Antibody substitutions at the surface of a Parcubacteria deaminase domain

The target was a CMP/dCMP-type deaminase domain-containing protein from the Parcubacteria group.

Target sequence: MLNLIKEAQNIIEQHYVKGKHSVGAAIRTKSGKIYTGISINSQKVDLCSEWLAVGQALLAGDREIEMIVAVKRHEDGTFEIYPPCGLCRELYVTYCPEAQIILSEIKTSKAIDLLPSAWKKI

Starting antibody Fv, numbered sequentially along each chain: VH: DVKLQESGGGLVQPGGSLKLSCAASGFNLKKYAMSWVRQTPEKRLEWVAYISAYIGATYYPDTVKGRFTISRDNAKNTLYLQMNSLKEDTAMYYCARGPSLLLSIYDKQVWGAGTTVTVSS VL: DIQMTQSPSSLSASLGGKVTITCKASQDLLGAVAWYQHKPGKGPRLLIHYGKKLQPGIPSRFSGSGSGRDYSFSISNLEPEDIATYYCLQLLNQWTFGGGTKLEIK

This is the structural model for those sequences.
């Protein structure tokens, strides 16, 4: 098994820029492949790293996402697992409701349980 | 040289309270997730408390939830475990920097030598 | 609630021999398993992470394998310092240790 948390930590360690890129994400699909992303903070919007990672998997046609994690690199160089924001929780309910989401070092949850009563298009 | 030292164990009556301390040296406690793990008289290991690093989120198993509280005092670089309503809690209690899923911790977990808590009338 | 069934609860082996310890989980762990050594008077010591990643400073005679719900840990070429109790730990959700295996060398 590839270390998913290692990949998320490595990608943000490589690309960290204070104020622009501080969170790395990694997803693993049922194919066994790992896709990564970094957060993109701009003057009007912050794009979560998880959106980039999911986007890459979708572009590859590899849609059965199994597990997701995001890792923050703090300014002092330490790392911490971050839970998904509300926008990422909506992304998961739509695209990978059965995926395991790592919320902290000790807690994982199924994606569909993270946004109860989610809004749905008809 | 990183080190953890537990203290505050002892004999306590059922229903009583006890506060364990864990002094950290060689690293800044607030930067890392910290845990309390106990070994029962039957030699089983059980996680009993977790506090995340900067977020400071706390987690407990159902066996101790509502009775145990993990906290830390960053000025004293000390981790605490407040244990209330003690019952089947006799064990050796360890504080730890770890278990961890993060690379920086995988290679350098730090565990104390433990402190004994005995719940007996 | 993830259960970890560790076998055997104790075993005895000769110096230079090989032992294997197993853990079975109540659900797929996706490889989120660690193996610990515990000696009296000391804190637990991490040996294997993610089912098979040997930690720095741990001899290569220690190994781990497995996937899904079934994981194994082996010590080859047993040495006297290997006398200890060994535990698996699931790291997927709300950590659960296996029941432990006490190793004696005869």
């Amino acid at each position: 098994m590839l270390n998913l948390i290692k990949e998320a930590q490595n990608i943000i360690e490589q690309h960290y820029v204070k104020g622009k890129h501080s969170v790395g994400a990694a997803i693993r699909t049922k194919s066994g492949k790992i896709y990564t992303g970094i957060s993109i903070n701009s003057q009007k919007v912050d794009l979560c790293s998880e959106w980039l990672a999911v986007g890459q998997a979708l572009l590859a046609g590899d849609r059965e996402i199994e597990m997701i994690v995001a890792v923050k690199r703090h300014e002092d160089g330490t790392f911490e697992i971050y839970p998904p924001c509300g926008l990422c929780r909506e992304l998961y309910v739509t695209y990978c409701p059965e995926a395991q989401i790592i919320l902290s070092e000790i807690k994982t949850s199924k994606a569909i349980d993270l946004l109860p009563s989610a809004w749905k298009k008809i | 040289d990183v080190k953890l030292q537990e203290s505050g164990g002892g004999l306590v009556q059922p229903g009583g309270s006890l506060k364990l301390s864990c002094a950290a040296s060689g690293f800044n406690l607030k930067k890392y997730a910290m845990s309390w793990v106990r070994q029962t008289p039957e030699k089983r290991l059980e996680w009993v408390a977790y506090i995340s690093a900067y977020i400071g989120a706390t987690y407990y198993p159902d066996t101790v939830k509502g009775r145990f509280t993990i906290s830390r005092d960053n000025a004293k670089n000390t981790l605490y475990l407040q244990m209330n309503s003690l019952k089947e809690d006799t064990a050796m209690y360890y504080c730890a920097r770890g278990p961890s899923l993060l690379l920086s911790i995988y290679d350098k977990q730090v565990w104390g030598a433990g402190t004994t808590v005995t719940v007996s009338s | 609630d993830i259960q970890m069934t560790q076998s055997p609860s104790s075993l005895s082996a000769s110096l230079g021999g090989k032992v294997t310890i197993t853990c079975k989980a109540s659900q797929d762990l996706l490889g989120a398993v660690a193996w610990y050594q515990h000696k009296p008077g000391k804190g637990p010591r991490l040996l294997i992470h993610y089912g098979k990643k040997l930690q720095p400073g741990i001899p290569s005679r220690f190994s781990g394998s497995g996937s899904g719900r079934d994981y194994s840990f082996s010590i080859s070429n047993l040495e006297p310092e290997d006398i200890a109790t060994y535990y698996c730990l699931q790291l997927l959700n709300q950590w659960t240790f296996g029941g432990g295996t006490k190793l004696e060398i005869k």

All structures and outcomes described here were predicted computationally, and none was tested by experiment.

The first round combined heavy-chain Y50K and L103W. Tyr50 had rested against target Ile106, while Leu103 had touched target Lys6 and made a backbone hydrogen bond to Gln9. Predicted binding fell sharply, and the starting design remained the running best. The variant could not be placed reliably on the target, so no contacts explained the loss. A charge beside Ile106 or the bulk of tryptophan may have been responsible.

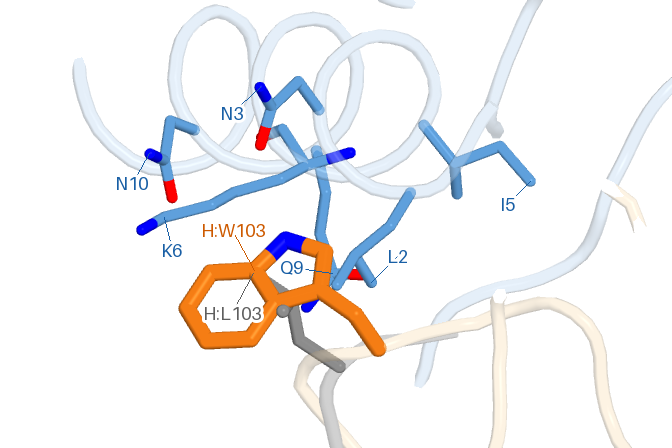
Heavy-chain L103W near target Lys6 and Gln9, with the old side chain gray, the new one orange and target residues blue. Dashes in these pictures mark polar contacts in a single prediction; a bond that most other predictions lack is treated as absent in the text.

Round two paired heavy-chain Y50T, beside target Ile106, with heavy-chain I55E. Ile55 had lain against target Glu80 and Tyr82, with a backbone hydrogen bond to Glu80. Predicted binding was reduced. Thr50 still reached Ile106, but Glu55 only grazed Glu80, and heavy-chain Ala53 lost its backbone hydrogen bond to that residue. Repulsion between the carboxylates was a plausible contributor.

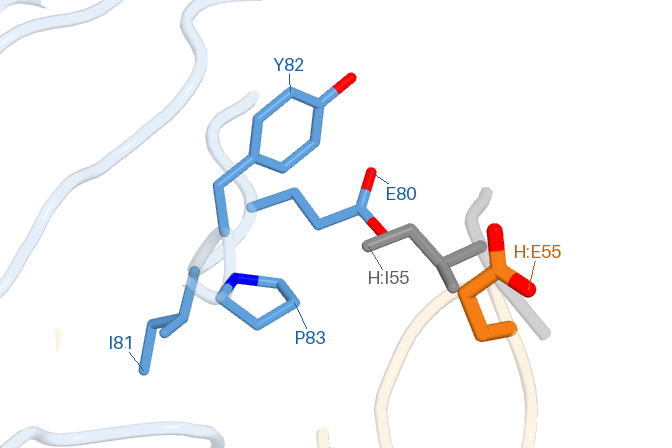
Heavy-chain I55E beside target Glu80 and Tyr82.

In round three, heavy-chain Y50L altered the same Ile106 contact, and light-chain Y50I replaced a tyrosine with no stable target partner. The pair reduced predicted binding. Leu50 kept the contact and Ile50 met target Met1 and Leu2, but heavy-chain Ala53 and Lys31 parted from target Glu80 and Asp76, respectively. The added nonpolar packing apparently did not offset these losses.

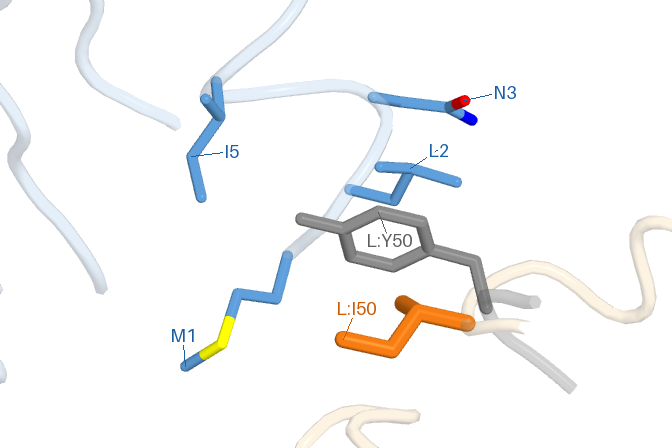
Light-chain Y50I beside target Met1 and Leu2.

Round four introduced heavy-chain S100N and light-chain Q94L. Ser100 had hydrogen-bonded to target Glu105, and Gln94 had paired backbone to backbone with target Ile106. Predicted binding improved, and this variant became the running best. Asn100 lay against Glu105 without the hydrogen bond, while Leu94 preserved the backbone pairing and added contact with target Lys107. Leucine probably suited the aliphatic stem of that lysine, although neither substitution was tested alone.

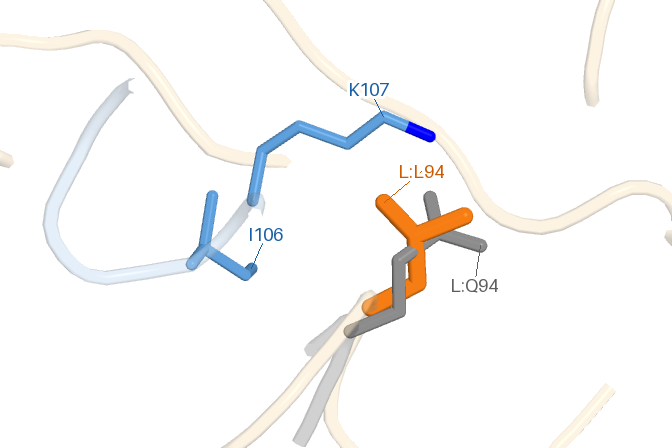
Light-chain Q94L with target Ile106 and Lys107.

Heavy-chain I55R and L101Y followed in round five. Ile55 had contacted target Glu80 and Tyr82, and Leu101 by then touched target Leu2. Relative to the new running best, predicted binding was reduced. Arg55 formed a salt bridge with Glu80, and Tyr101 spread over target Leu2, Ile5 and Glu105. However, heavy-chain positions 53 and 55 lost their backbone hydrogen bonds to Glu80, and heavy-chain Tyr54 left target Asp76. Charge pairing seemed a poor exchange for the original fit of this CDR-H2 loop.

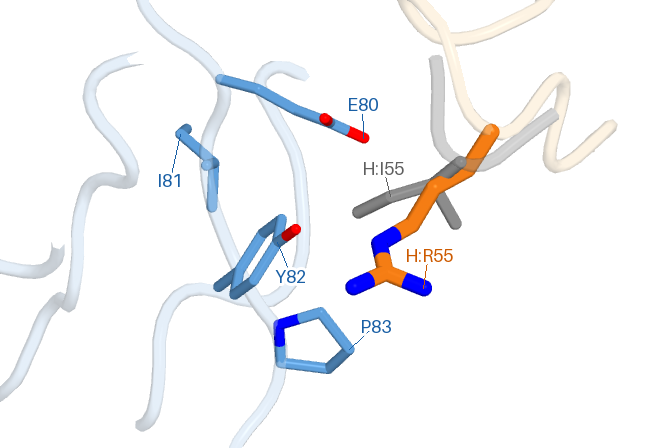
Heavy-chain I55R beside target Glu80 and Tyr82.

Round six tested heavy-chain Y54R with light-chain W95Y. Tyr54 had touched target His74 and hydrogen-bonded to Asp76 and, through its backbone, to Glu80; Trp95 had leaned on target Ile106. The result was a reduction in predicted binding. Arg54 retained the His74 and Glu80 contacts, formed a salt bridge with Asp76 and hydrogen-bonded to target Thr78. Tyr95 still met Ile106, but heavy-chain Ala53 lost its bond to Glu80 and heavy-chain Tyr59 left target Ser104, suggesting that the loop sat less well.

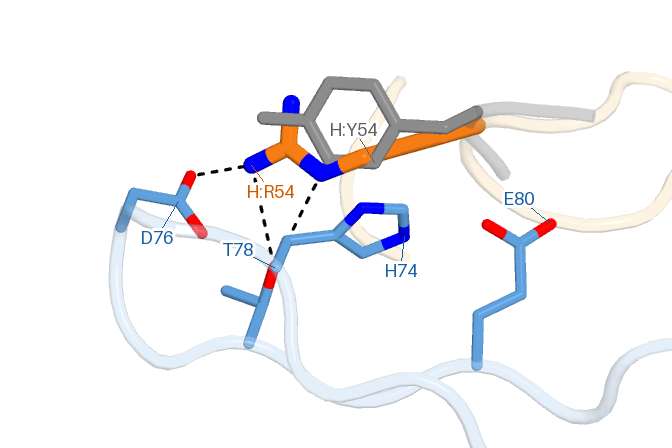
Heavy-chain Y54R among target His74, Asp76, Thr78 and Glu80.

Round seven brought together heavy-chain L101A and light-chain L92F. Leu101 had touched target Leu2, and Leu92 had offered only a backbone hydrogen bond to target Thr108. With predicted binding improved, both substitutions were carried forward. Ala101 made a backbone hydrogen bond to target Glu105, while Phe92 kept the bond to Thr108 and settled against target Met1, Met67, Gln100 and Thr108. The ring may have covered surface that leucine missed, and the small alanine may have eased the approach of its backbone.

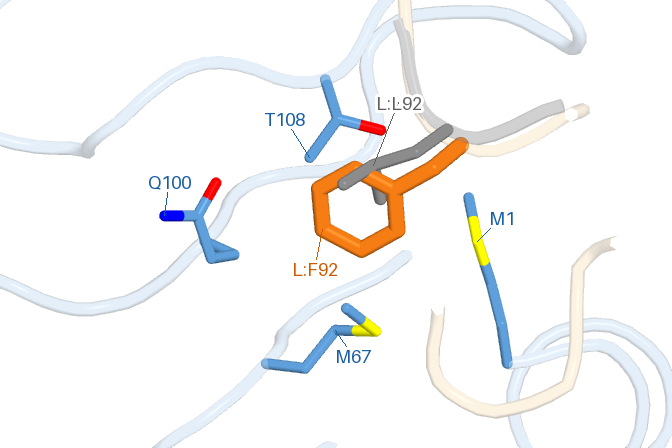
Light-chain L92F with target Met1, Met67, Gln100 and Thr108.

Round eight repeated heavy-chain Y54R and light-chain W95Y on the updated design, where Tyr54 still engaged target His74, Asp76 and Glu80, and Trp95 target Ile106. Predicted binding was again reduced. Arg54 paired with Asp76 and Tyr95 touched Ile106, but the bond from heavy-chain Ala53 to Glu80 disappeared once more, a possible common cause of both results.

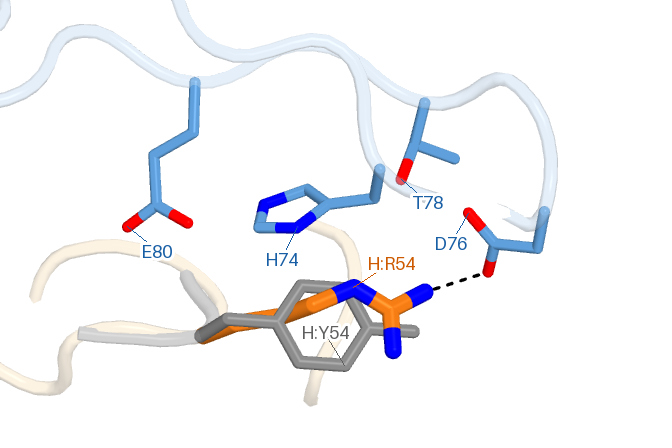
Heavy-chain Y54R near target His74, Asp76 and Glu80.

The substitutions in round nine were heavy-chain A101K and light-chain L91R. Ala101 had bonded through its backbone to target Glu105, and Leu91 had only brushed target Met1 and Glu105. Together they reduced predicted binding. Lys101 gave up the bond and lay against target Phe79, Arg91 remained marginal, and light-chain Leu30 and Phe92 lost target Met67. Neither new charge formed a salt bridge with Glu105, so any cost of shedding water probably went uncompensated.

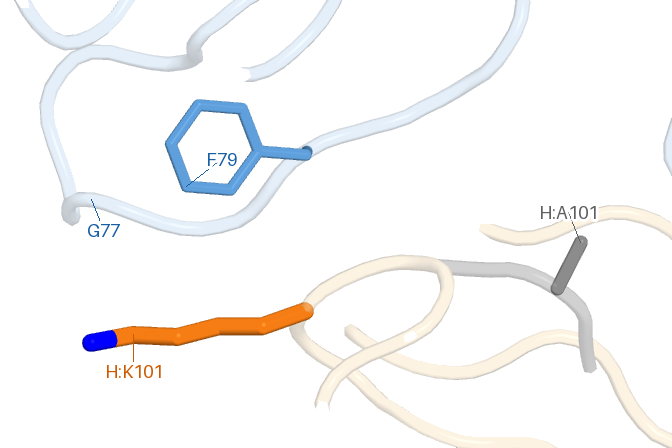
Heavy-chain A101K near target Gly77 and Phe79, with the old binder superimposed on the new pose.

Round ten coupled heavy-chain Y54R, at the contact with target His74, Asp76 and Glu80, to light-chain K53I. Lys53 had sat near the like charge of target Lys6. Predicted binding was essentially unchanged, and the running best was retained. Arg54 again paired with Asp76, this time with the heavy-chain Ala53 bond intact. Ile53 skimmed target Leu2, and light-chain Tyr50 lost target Met1. Either W95Y had contributed to the earlier reductions, or relief of lysine repulsion here balanced a cost of Arg54.

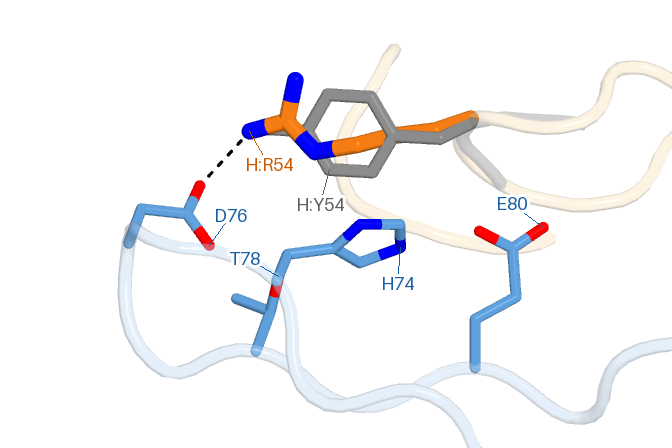
Heavy-chain Y54R with target His74, Asp76, Thr78 and Glu80.

In round eleven, heavy-chain I55Y changed the residue lying on target Glu80 and Tyr82, and light-chain Y50F changed one that had come to rest on target Met1 and Leu2. Predicted binding stayed about the same, and neither was kept. Tyr55 held the backbone bond to Glu80 and contacted target Tyr82 and Pro83, while Phe50 retained both partners. Position 55 thus appeared to tolerate another uncharged side chain, and the hydroxyl of light-chain Tyr50 seemed dispensable.

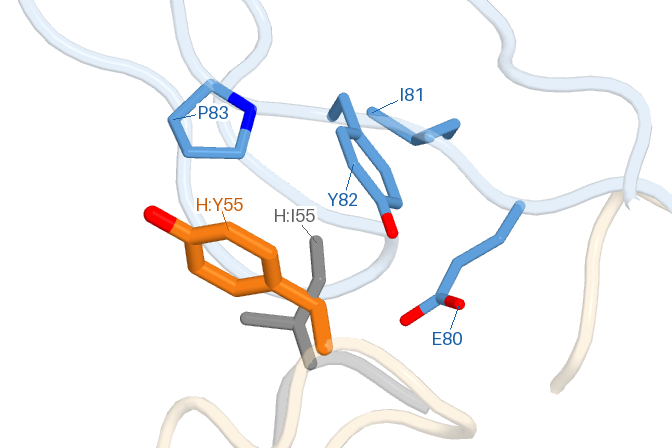
Heavy-chain I55Y beside target Glu80, Tyr82 and Pro83.

Round twelve combined heavy-chain Y59L and light-chain N93L. Tyr59 had spanned target Ser104, Ile106 and Lys107, and Asn93 had hydrogen-bonded to the backbone of target Thr108. Predicted binding was greatly reduced. Leu59 scarcely reached Ile106 and Lys107, and Leu93 touched Lys107 but had no polar group to replace the bond. Heavy-chain Ala53 and Tyr54 also lost their backbone bonds to target Glu80. Removing a broad ring and a polar anchor together probably loosened the wider interface.

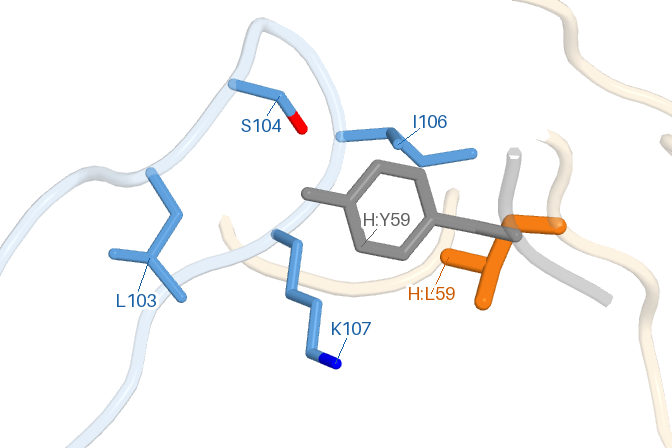
Heavy-chain Y59L near target Ser104, Ile106 and Lys107.

Light-chain L30Y and G51A were made in round thirteen. Leu30 had shared a backbone hydrogen bond with target Met1 and touched Met67, whereas Gly51 had no persistent target contact. This pair improved predicted binding and entered the running best. Tyr30 kept the same partners, Ala51 gained none, and light-chain Phe92 lost Met67, so the contacts did not explain the gain.

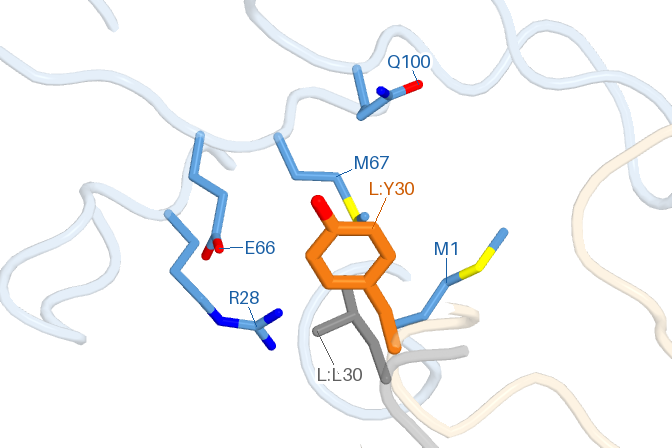
Light-chain L30Y near target Met1, Glu66 and Met67.

Round fourteen introduced heavy-chain Y50R and S52G. Tyr50 had rested on target Ile106, and Ser52 had lightly touched target Glu80. Predicted binding was reduced, leaving the running best in place. Arg50 still met Ile106, but Gly52 made no lasting contact, and heavy-chain Ala53 and Tyr54 lost their backbone bonds to Glu80. A charge on a nonpolar patch, or the flexibility of glycine, may have unsettled the loop.

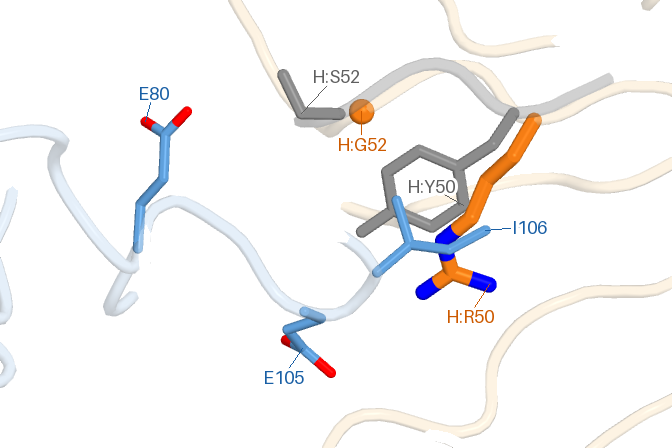
Heavy-chain Y50R and S52G with target Glu80, Glu105 and Ile106.

The best design overall came from round thirteen and carried heavy-chain S100N and L101A with light-chain L30Y, G51A, L92F and Q94L. Its predicted binding was greatly improved over the start, and its interface was modelled with confidence.

Final sequence: VH: DVKLQESGGGLVQPGGSLKLSCAASGFNLKKYAMSWVRQTPEKRLEWVAYISAYIGATYYPDTVKGRFTISRDNAKNTLYLQMNSLKEDTAMYYCARGPNALLSIYDKQVWGAGTTVTVSS VL: DIQMTQSPSSLSASLGGKVTITCKASQDLYGAVAWYQHKPGKGPRLLIHYAKKLQPGIPSRFSGSGSGRDYSFSISNLEPEDIATYYCLQLFNLWTFGGGTKLEIK

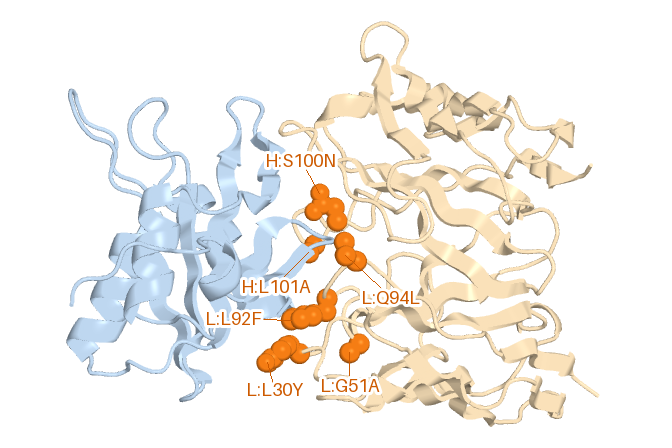
The whole final complex, with the target pale blue, the binder pale orange and side chains that differ from the start as orange spheres.

Taken together, the predictions favored aromatic and nonpolar cover along target Ser104 to Thr108. Heavy-chain Trp47, Tyr50 and Tyr59 and light-chain Trp95 surrounded Ile106, light-chain Leu94 lay on Lys107, and light-chain Asn93 supplied a polar link to Thr108. At target Glu80 they favored backbone hydrogen bonds from heavy-chain positions 53 to 55, with tyrosine at 54 and isoleucine or tyrosine at 55. A small heavy-chain Ala101 suited the space by target Ile5 and Glu105, while its neighbor Leu102 reached target Val71, Phe79 and Ile81. Aromatic residues at light-chain positions 30, 50 and 92 covered the region around target Met1.

The predictions disfavored variants that replaced heavy-chain Tyr50, put a charge at heavy-chain position 55 or 101, shrank light-chain Trp95, or removed heavy-chain Tyr59 and light-chain Asn93 together. Because substitutions came in pairs, these preferences remained inferences. No substitution to a salt-bridging arginine accompanied improved predicted binding, and predicted binding fell whenever the backbone bond from heavy-chain Ala53 to target Glu80 was lost.